# Side-chain swaps in a minibinder against a YCII-related protein

The target was a bacterial YCII-related domain-containing protein.

Target sequence: MKTVVIGESSGASMETIMSIYPRHKAVLDKYIESGEVIGVGPFADRGNMAIFKTRAAAEQFVKEDPFILEGMVKSFVIRDWMDEMLPG

Starting binder sequence: PSRRLRELLAELRRLAREIARKVKERAGDATPRQLKEYVDLKDTFDFGLDYLENAPDATEREAEEAVRFGRKVIRIIG

Predicted structure:
Amino acid sequence: MKTVVIGESSGASMETIMSIYPRHKAVLDKYIESGEVIGVGPFADRGNMAIFKTRAAAEQFVKEDPFILEGMVKSFVIRDWMDEMLPG
Amino acid sequence: PSRRLRELLAELRRLAREIARKVKERAGDATPRQLKEYVDLKDTFDFGLDYLENAPDATEREAEEAVRFGRKVIRIIG
Repeated sequence: MKTVVIGESSGASMETIMSIYPRHKAVLDKYIESGEVIGVGPFADRGNMAIFKTRAAAEQFVKEDPFILEGMVKSFVIRDWMDEMLPG
Repeated sequence: PSRRLRELLAELRRLAREIARKVKERAGDATPRQLKEYVDLKDTFDFGLDYLENAPDATEREAEEAVRFGRKVIRIIG
């Protein structure tokens, strides 16, 4: 099982998003280093998704992420995904 | 995408190459703190370009903002 955070864009300017990105990356890097985050990135149509090994990590991440805290993400949902990881 | 947006994306790709080159050049004489700053700026710019290249609703305004940011990054690195 994985836990997915799916975020909706607030429509913030590219300048604002890029100005905050280094702080977002610093937070995200902690989860990358611990192995708790498995995948992250924007959808082609604006929103974003991050995939975590555990719900606890996902819940902690949304409390720390500057994109969420400063309103670049308008809203988000946390969903448990009963995944079947297929061989690559 | 419009002709204007295609031209802005081409400029962003050129800036991405220039920024990468400058970070590599400065790795030889920058302090660790300076190099971290330059790498963070490069990563930020590369994120913006990747988003704009792949987003079907990317706008000329957004691309123009990213071009201005990329030019500032070049000035900061030197």

All structures and outcomes were computed, not measured, with each swap's effect inferred from the predicted interface.

## 1. Ala55 to Leu

Predicted affinity after swapping binder Ala55 to Leu stood far above that of the starting design. This loop alanine had only grazed target Ala44, whereas leucine lay against target Arg46, which lost its hydrogen bond and packing with binder Tyr51. The larger nonpolar side chain probably covered the arginine's hydrocarbon stem well. This variant became the working design.

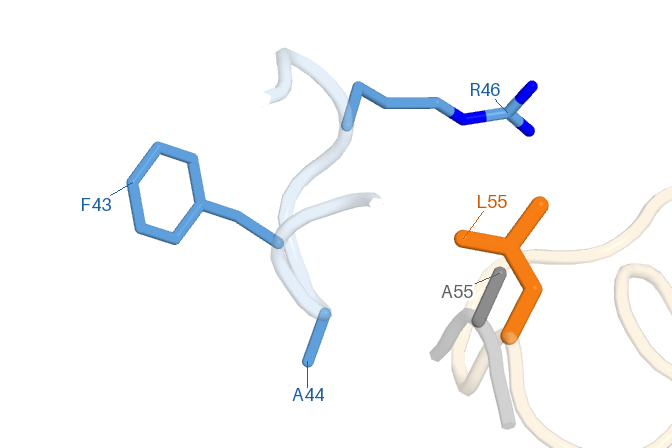
Ala55 to Leu near target Phe43, Ala44 and Arg46, with the old side chain gray, the new one orange and target residues blue. Throughout, dashed lines are the polar contacts of just the one model drawn; only those that persist from model to model count as bonds in the text.

## 2. Thr44 to Ser and Glu62 to Asn

The variant combining Thr44 to Ser with Glu62 to Asn was predicted to bind far more weakly than the working design. In helix 2, serine traded threonine's contacts with target Met18 and Tyr21 for one with target Pro22 and a hydrogen bond to the Met18 backbone. In helix 3, asparagine gave up a salt bridge to target Arg46 and most contact with target Met14. Either swap could have been responsible, and neither was kept.

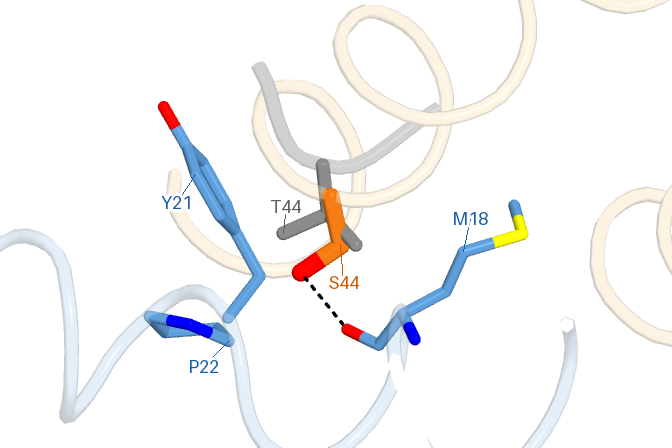
Thr44 to Ser, with target Met18, Tyr21 and Pro22.

## 3. Phe47 to Met and Asp57 to Gln

A binder carrying Phe47 to Met and Asp57 to Gln was expected to come out behind the working design. Methionine in helix 2 still met target Tyr21 but no longer reached target Ile17. Glutamine in the loop kept the backbone hydrogen bond to target Arg46 and touched target Asp45, but lost the Arg46 salt bridge. Both losses may have mattered, and the pair was dropped.

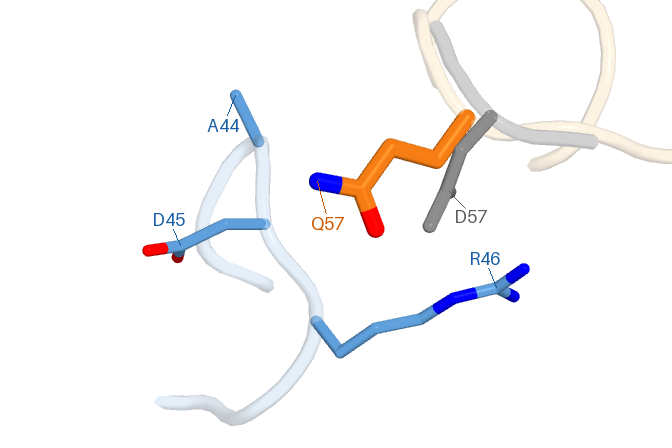
Asp57 to Gln, with target Ala44, Asp45 and Arg46.

## 4. Arg61 to Glu and Ile76 to Val

The prediction placed Arg61 to Glu with Ile76 to Val about level with the working design. Neither helix 3 position made a consistent target contact before or after, which probably explained the tolerance. Binder Glu65 came near the like-charged target Glu15 without evident net cost. The working design stayed as it was.

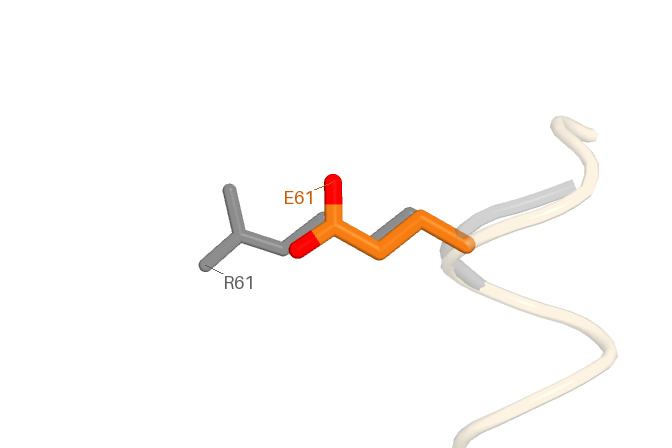
Arg61 to Glu, with no target residue near enough to be drawn.

## 5. Leu52 to Met

With Leu52 changed to Met, the modelled interface became far weaker. Both side chains reached from helix 2 to target Met14, so the contacts did not explain the drop. Leucine's branched, less flexible shape may have fitted better, and it was retained.

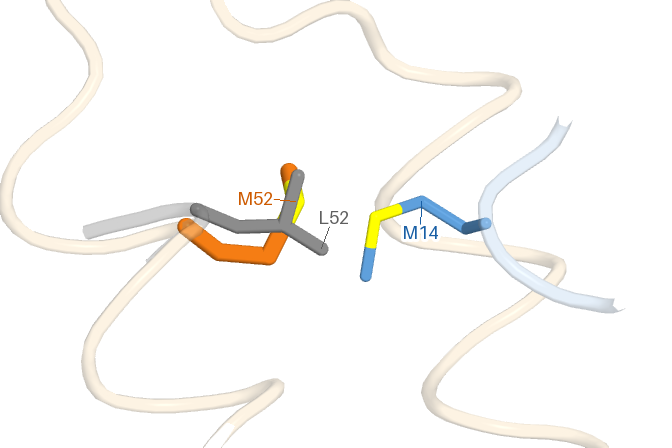
Leu52 to Met, with target Met14.

## 6. Phe47 to Arg

When modelled, Phe47 to Arg appeared to impair binding relative to the working design. Arginine stayed against target Tyr21 and hydrogen-bonded to it, but lost target Ile17. Among other shifts, binder Glu65 lost its hydrogen bond to the backbone of target Glu15. A flexible, charged side chain probably suited this largely nonpolar patch less than an aromatic ring, and the swap was set aside.

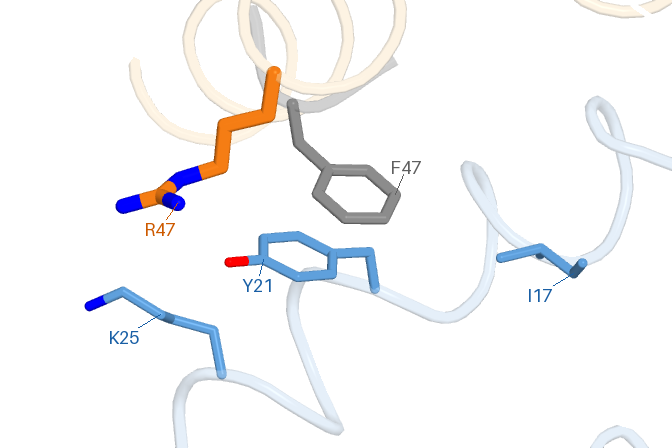
Phe47 to Arg, with target Ile17, Tyr21 and Lys25.

## 7. Leu52 to Pro and Glu62 to Tyr

Computed affinity after Leu52 to Pro and Glu62 to Tyr fell far below that of the working design. Both original residues had touched target Met14, and the glutamate had paired with target Arg46. The variant could not be placed reliably on the target and was discarded. Proline may have disrupted helix 2, and tyrosine removed a charge, but this step did not separate their effects.

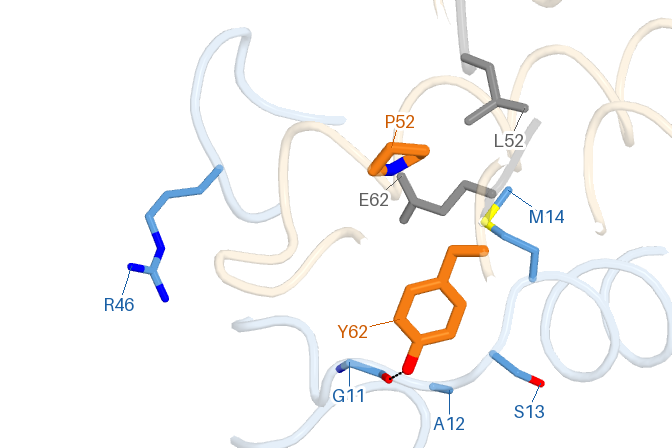
Leu52 to Pro and Glu62 to Tyr, with target Gly11, Ala12, Ser13, Met14 and Arg46.

## 8. Asp57 to Glu

For the Asp57 to Glu variant, predicted binding was weaker than for the working design. Glutamate preserved both the backbone hydrogen bond and the salt bridge to target Arg46, leaving no explanation in the contacts. The shorter aspartate, which was kept, may have positioned its charge more firmly.

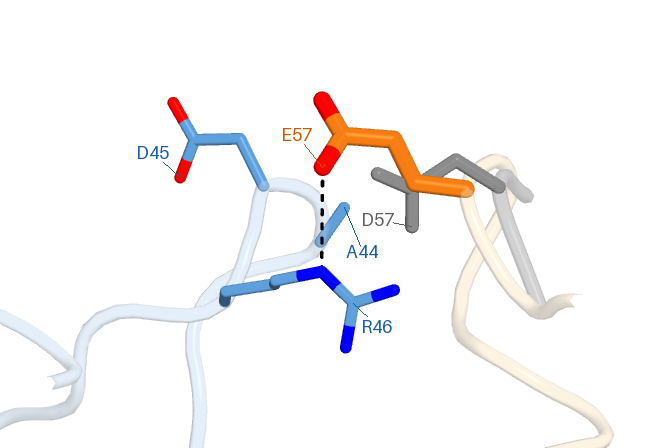
Asp57 to Glu, with target Ala44, Asp45 and Arg46.

## 9. Asp43 to Thr and Glu65 to Asp

Asp43 to Thr together with Glu65 to Asp was expected to trail the working design by a wide margin. Asp43 in helix 2 had only brushed target Tyr21 and Lys25, while Glu65 in helix 3 had hydrogen-bonded to the backbone of target Met14 and Glu15. No dependable binding arrangement emerged for the variant. Aspartate may have been too short to reach that backbone, although neither swap was examined alone. Both were dropped.

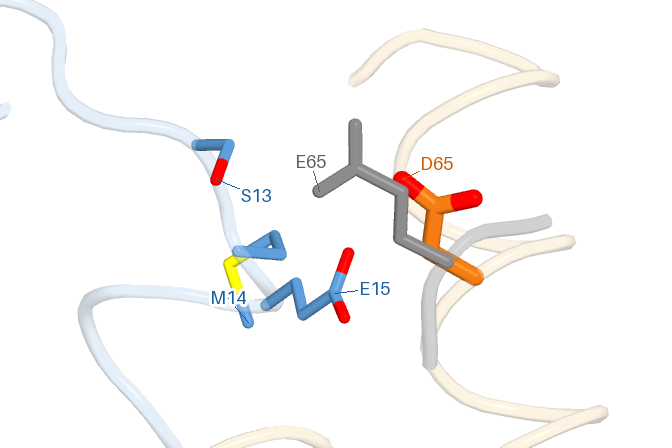
Glu65 to Asp, with target Ser13, Met14 and Glu15.

## 10. Asp57 to Pro

The calculation ranked Asp57 to Pro far below the working design. The backbone hydrogen bond to target Arg46 survived, but the salt bridge disappeared, and binder Tyr51 and Pro56 lost touch with target Pro42 and Ala44, respectively. Beyond removing the charge, a second consecutive proline probably reshaped the loop. Aspartate stayed.

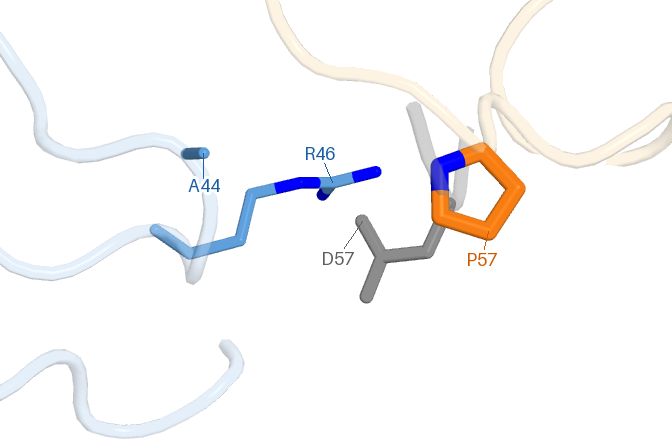
Asp57 to Pro, with target Ala44 and Arg46.

## 11. Thr44 to Met

Under the Thr44 to Met swap, the predicted interface became much weaker. Methionine remained on target Met18 but left target Tyr21 for Ser19 and Pro22. Binder Glu65 also lost its packing against target Met14 and its hydrogen bond to the target Glu15 backbone. The longer side chain may have nudged the binder out of position, and it was not carried forward.

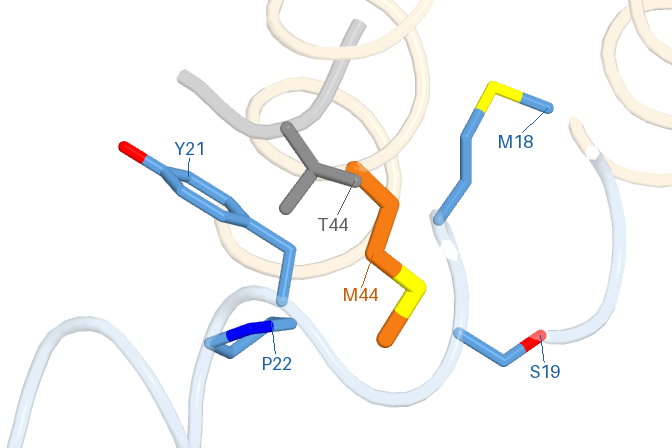
Thr44 to Met, with target Met18, Ser19, Tyr21 and Pro22.

## 12. Ala58 to Gly and Glu65 to Phe

Modelled together, Ala58 to Gly and Glu65 to Phe appeared to impair binding severely. Phenylalanine rested against target Glu15 and Met18 but could not replace glutamate's hydrogen bonds to the target backbone. Glycine lost alanine's faint contact with target Arg46, and binder Asp57 lost its backbone hydrogen bond to that residue. Missing polar contacts, a looser loop or both could have accounted for the result. The pair was set aside.

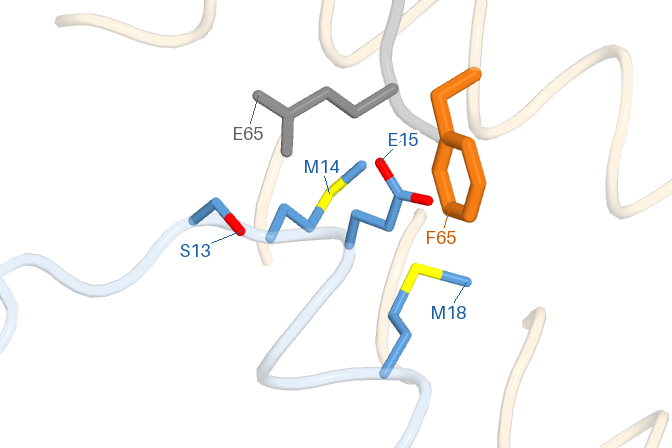
Glu65 to Phe, with target Ser13, Met14, Glu15 and Met18.

## 13. Glu62 to Val

Predicted affinity after Glu62 to Val stood far below that of the working design. Glutamate had lain against target Met14 and formed a salt bridge with target Arg46; with valine, the binder's placement was too uncertain to assign contacts. This single swap suggested that the position needed glutamate's reach, its charge or both, consistent with steps 2 and 7. Glu62 was retained.

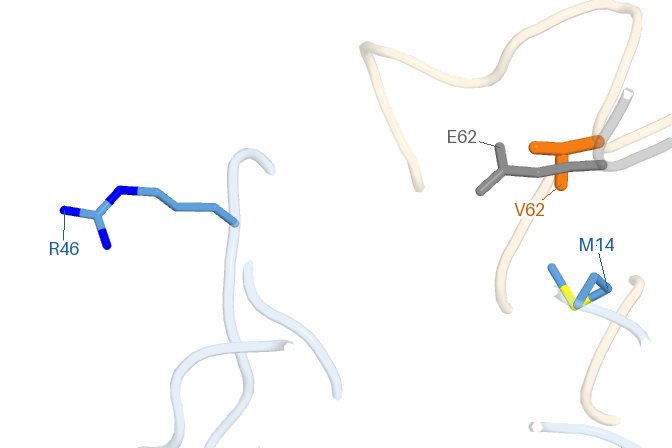
Glu62 to Val, with target Met14 and Arg46.

## 14. Tyr51 to Leu

The Tyr51 to Leu variant had computed binding roughly on par with the working design. Leucine in helix 2 reproduced tyrosine's contacts with target Met14 and Pro42, suggesting that nonpolar bulk mattered more here than the ring or its hydroxyl. The working design kept tyrosine.

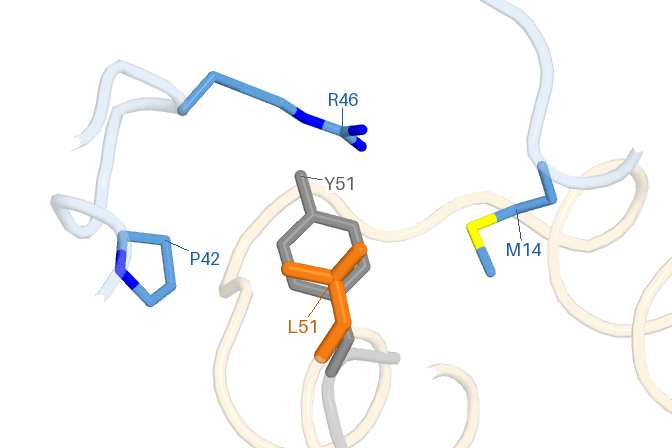
Tyr51 to Leu, with target Met14, Pro42 and Arg46.

## 15. Leu52 to Ser

Leu52 to Ser was expected to finish far behind the working design. Leucine had nestled against target Met14, whereas the serine variant gave no trustworthy model of the complex and was discarded. A small polar residue probably left the methionine poorly covered. Together with step 5, this pointed to a need for both nonpolar character and a particular shape.

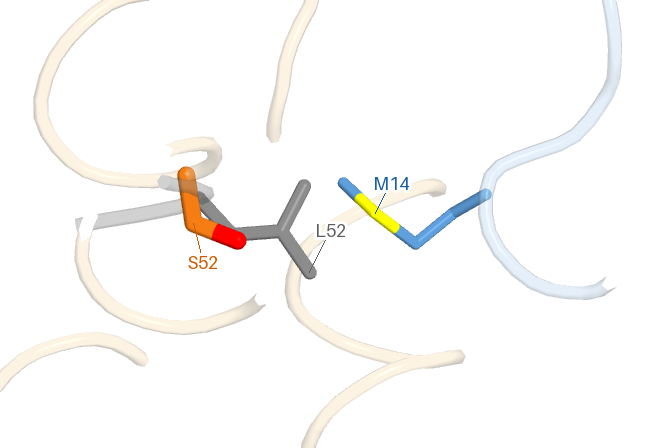
Leu52 to Ser, with target Met14.

## 16. Gly48 to Ala

The prediction placed Gly48 to Ala above the working design. Glycine in helix 2 had made only marginal contact with target Met14 and Met18, while alanine's methyl group settled against Met18. It probably filled a small gap and may also have steadied the helix, since alanine favors helices more than glycine does. Ala48 joined Leu55 in the working design.

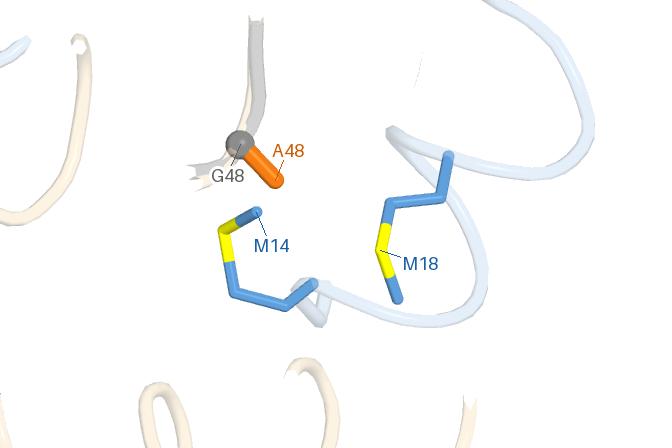
Gly48 to Ala, with target Met14 and Met18.

## 17. Asp43 to Glu

With Asp43 changed to Glu, the modelled interface became neither clearly stronger nor weaker. Both acids merely skimmed target Tyr21 and Lys25, so extra length apparently added little at this edge of the site. The swap was not adopted.

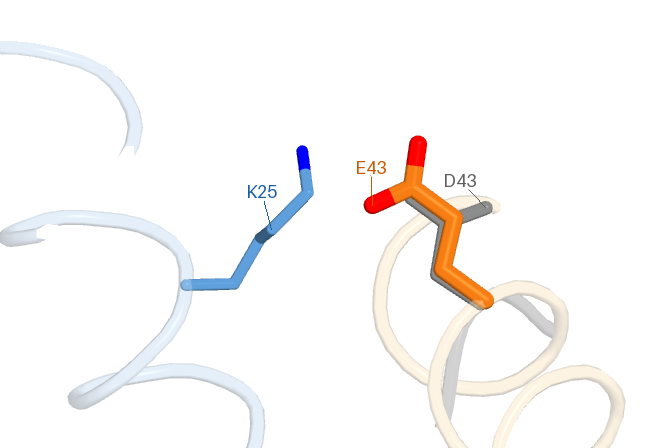
Asp43 to Glu, with target Lys25.

## 18. Pro56 to Ile and Val73 to Ala

When modelled, Pro56 to Ile with Val73 to Ala appeared to enhance binding over the working design. Isoleucine in the loop kept proline's contact with target Ala44, added a backbone-to-backbone hydrogen bond with it and reached target Asp45. Unlike proline, isoleucine has a backbone NH to donate, which may have enabled that bond.

Position 73 in helix 3 had no consistent target contact in either form, though binder Ala66 now met target Met18. The loop contacts offered a plausible explanation, but neither swap was isolated. Both were carried forward.

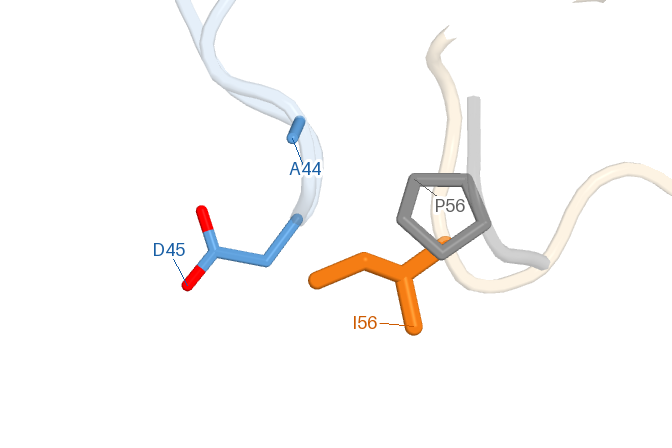
Pro56 to Ile, with target Ala44 and Asp45.

## The final design

The highest-ranked design combined Gly48 to Ala, Ala55 to Leu, Pro56 to Ile and Val73 to Ala. Its predicted binding was far better than that of the start, and its interface was modelled with confidence.

Final binder sequence: PSRRLRELLAELRRLAREIARKVKERAGDATPRQLKEYVDLKDTFDFALDYLENLIDATEREAEEAVRFGRKAIRIIG

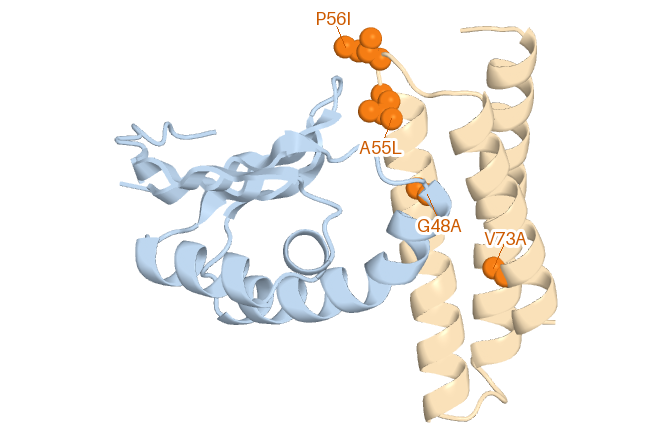
The final complex, with the target pale blue, the binder pale orange and side chains that differ from the start as orange spheres.

## What the predictions favored for this target

The predictions favored closely fitted, largely nonpolar cover for the target helix bearing Met14, Met18 and Tyr21. On the binder, that meant compact Thr44, aromatic Phe47, small Ala48, branched Leu52 and either tyrosine or leucine at position 51. Binder Ala66 and Phe69 also touched target Met18 but were never varied.

Three binder acids were favored around this patch: Asp57 and Glu62 paired with target Arg46, and Glu65 hydrogen-bonded to the backbone at the start of the target helix. In the binder loop, leucine at position 55 was preferred to alanine against target Arg46. Binder Ile56, assessed only alongside Ala73, supplied a backbone hydrogen bond to target Ala44.

The predictions argued against removing those three acids, lengthening Asp57, replacing Leu52, or placing methionine at binder position 44 or arginine at 47. Even conservative swaps at positions 52 and 57 lowered predicted binding, so side-chain length and shape appeared to matter alongside chemical class.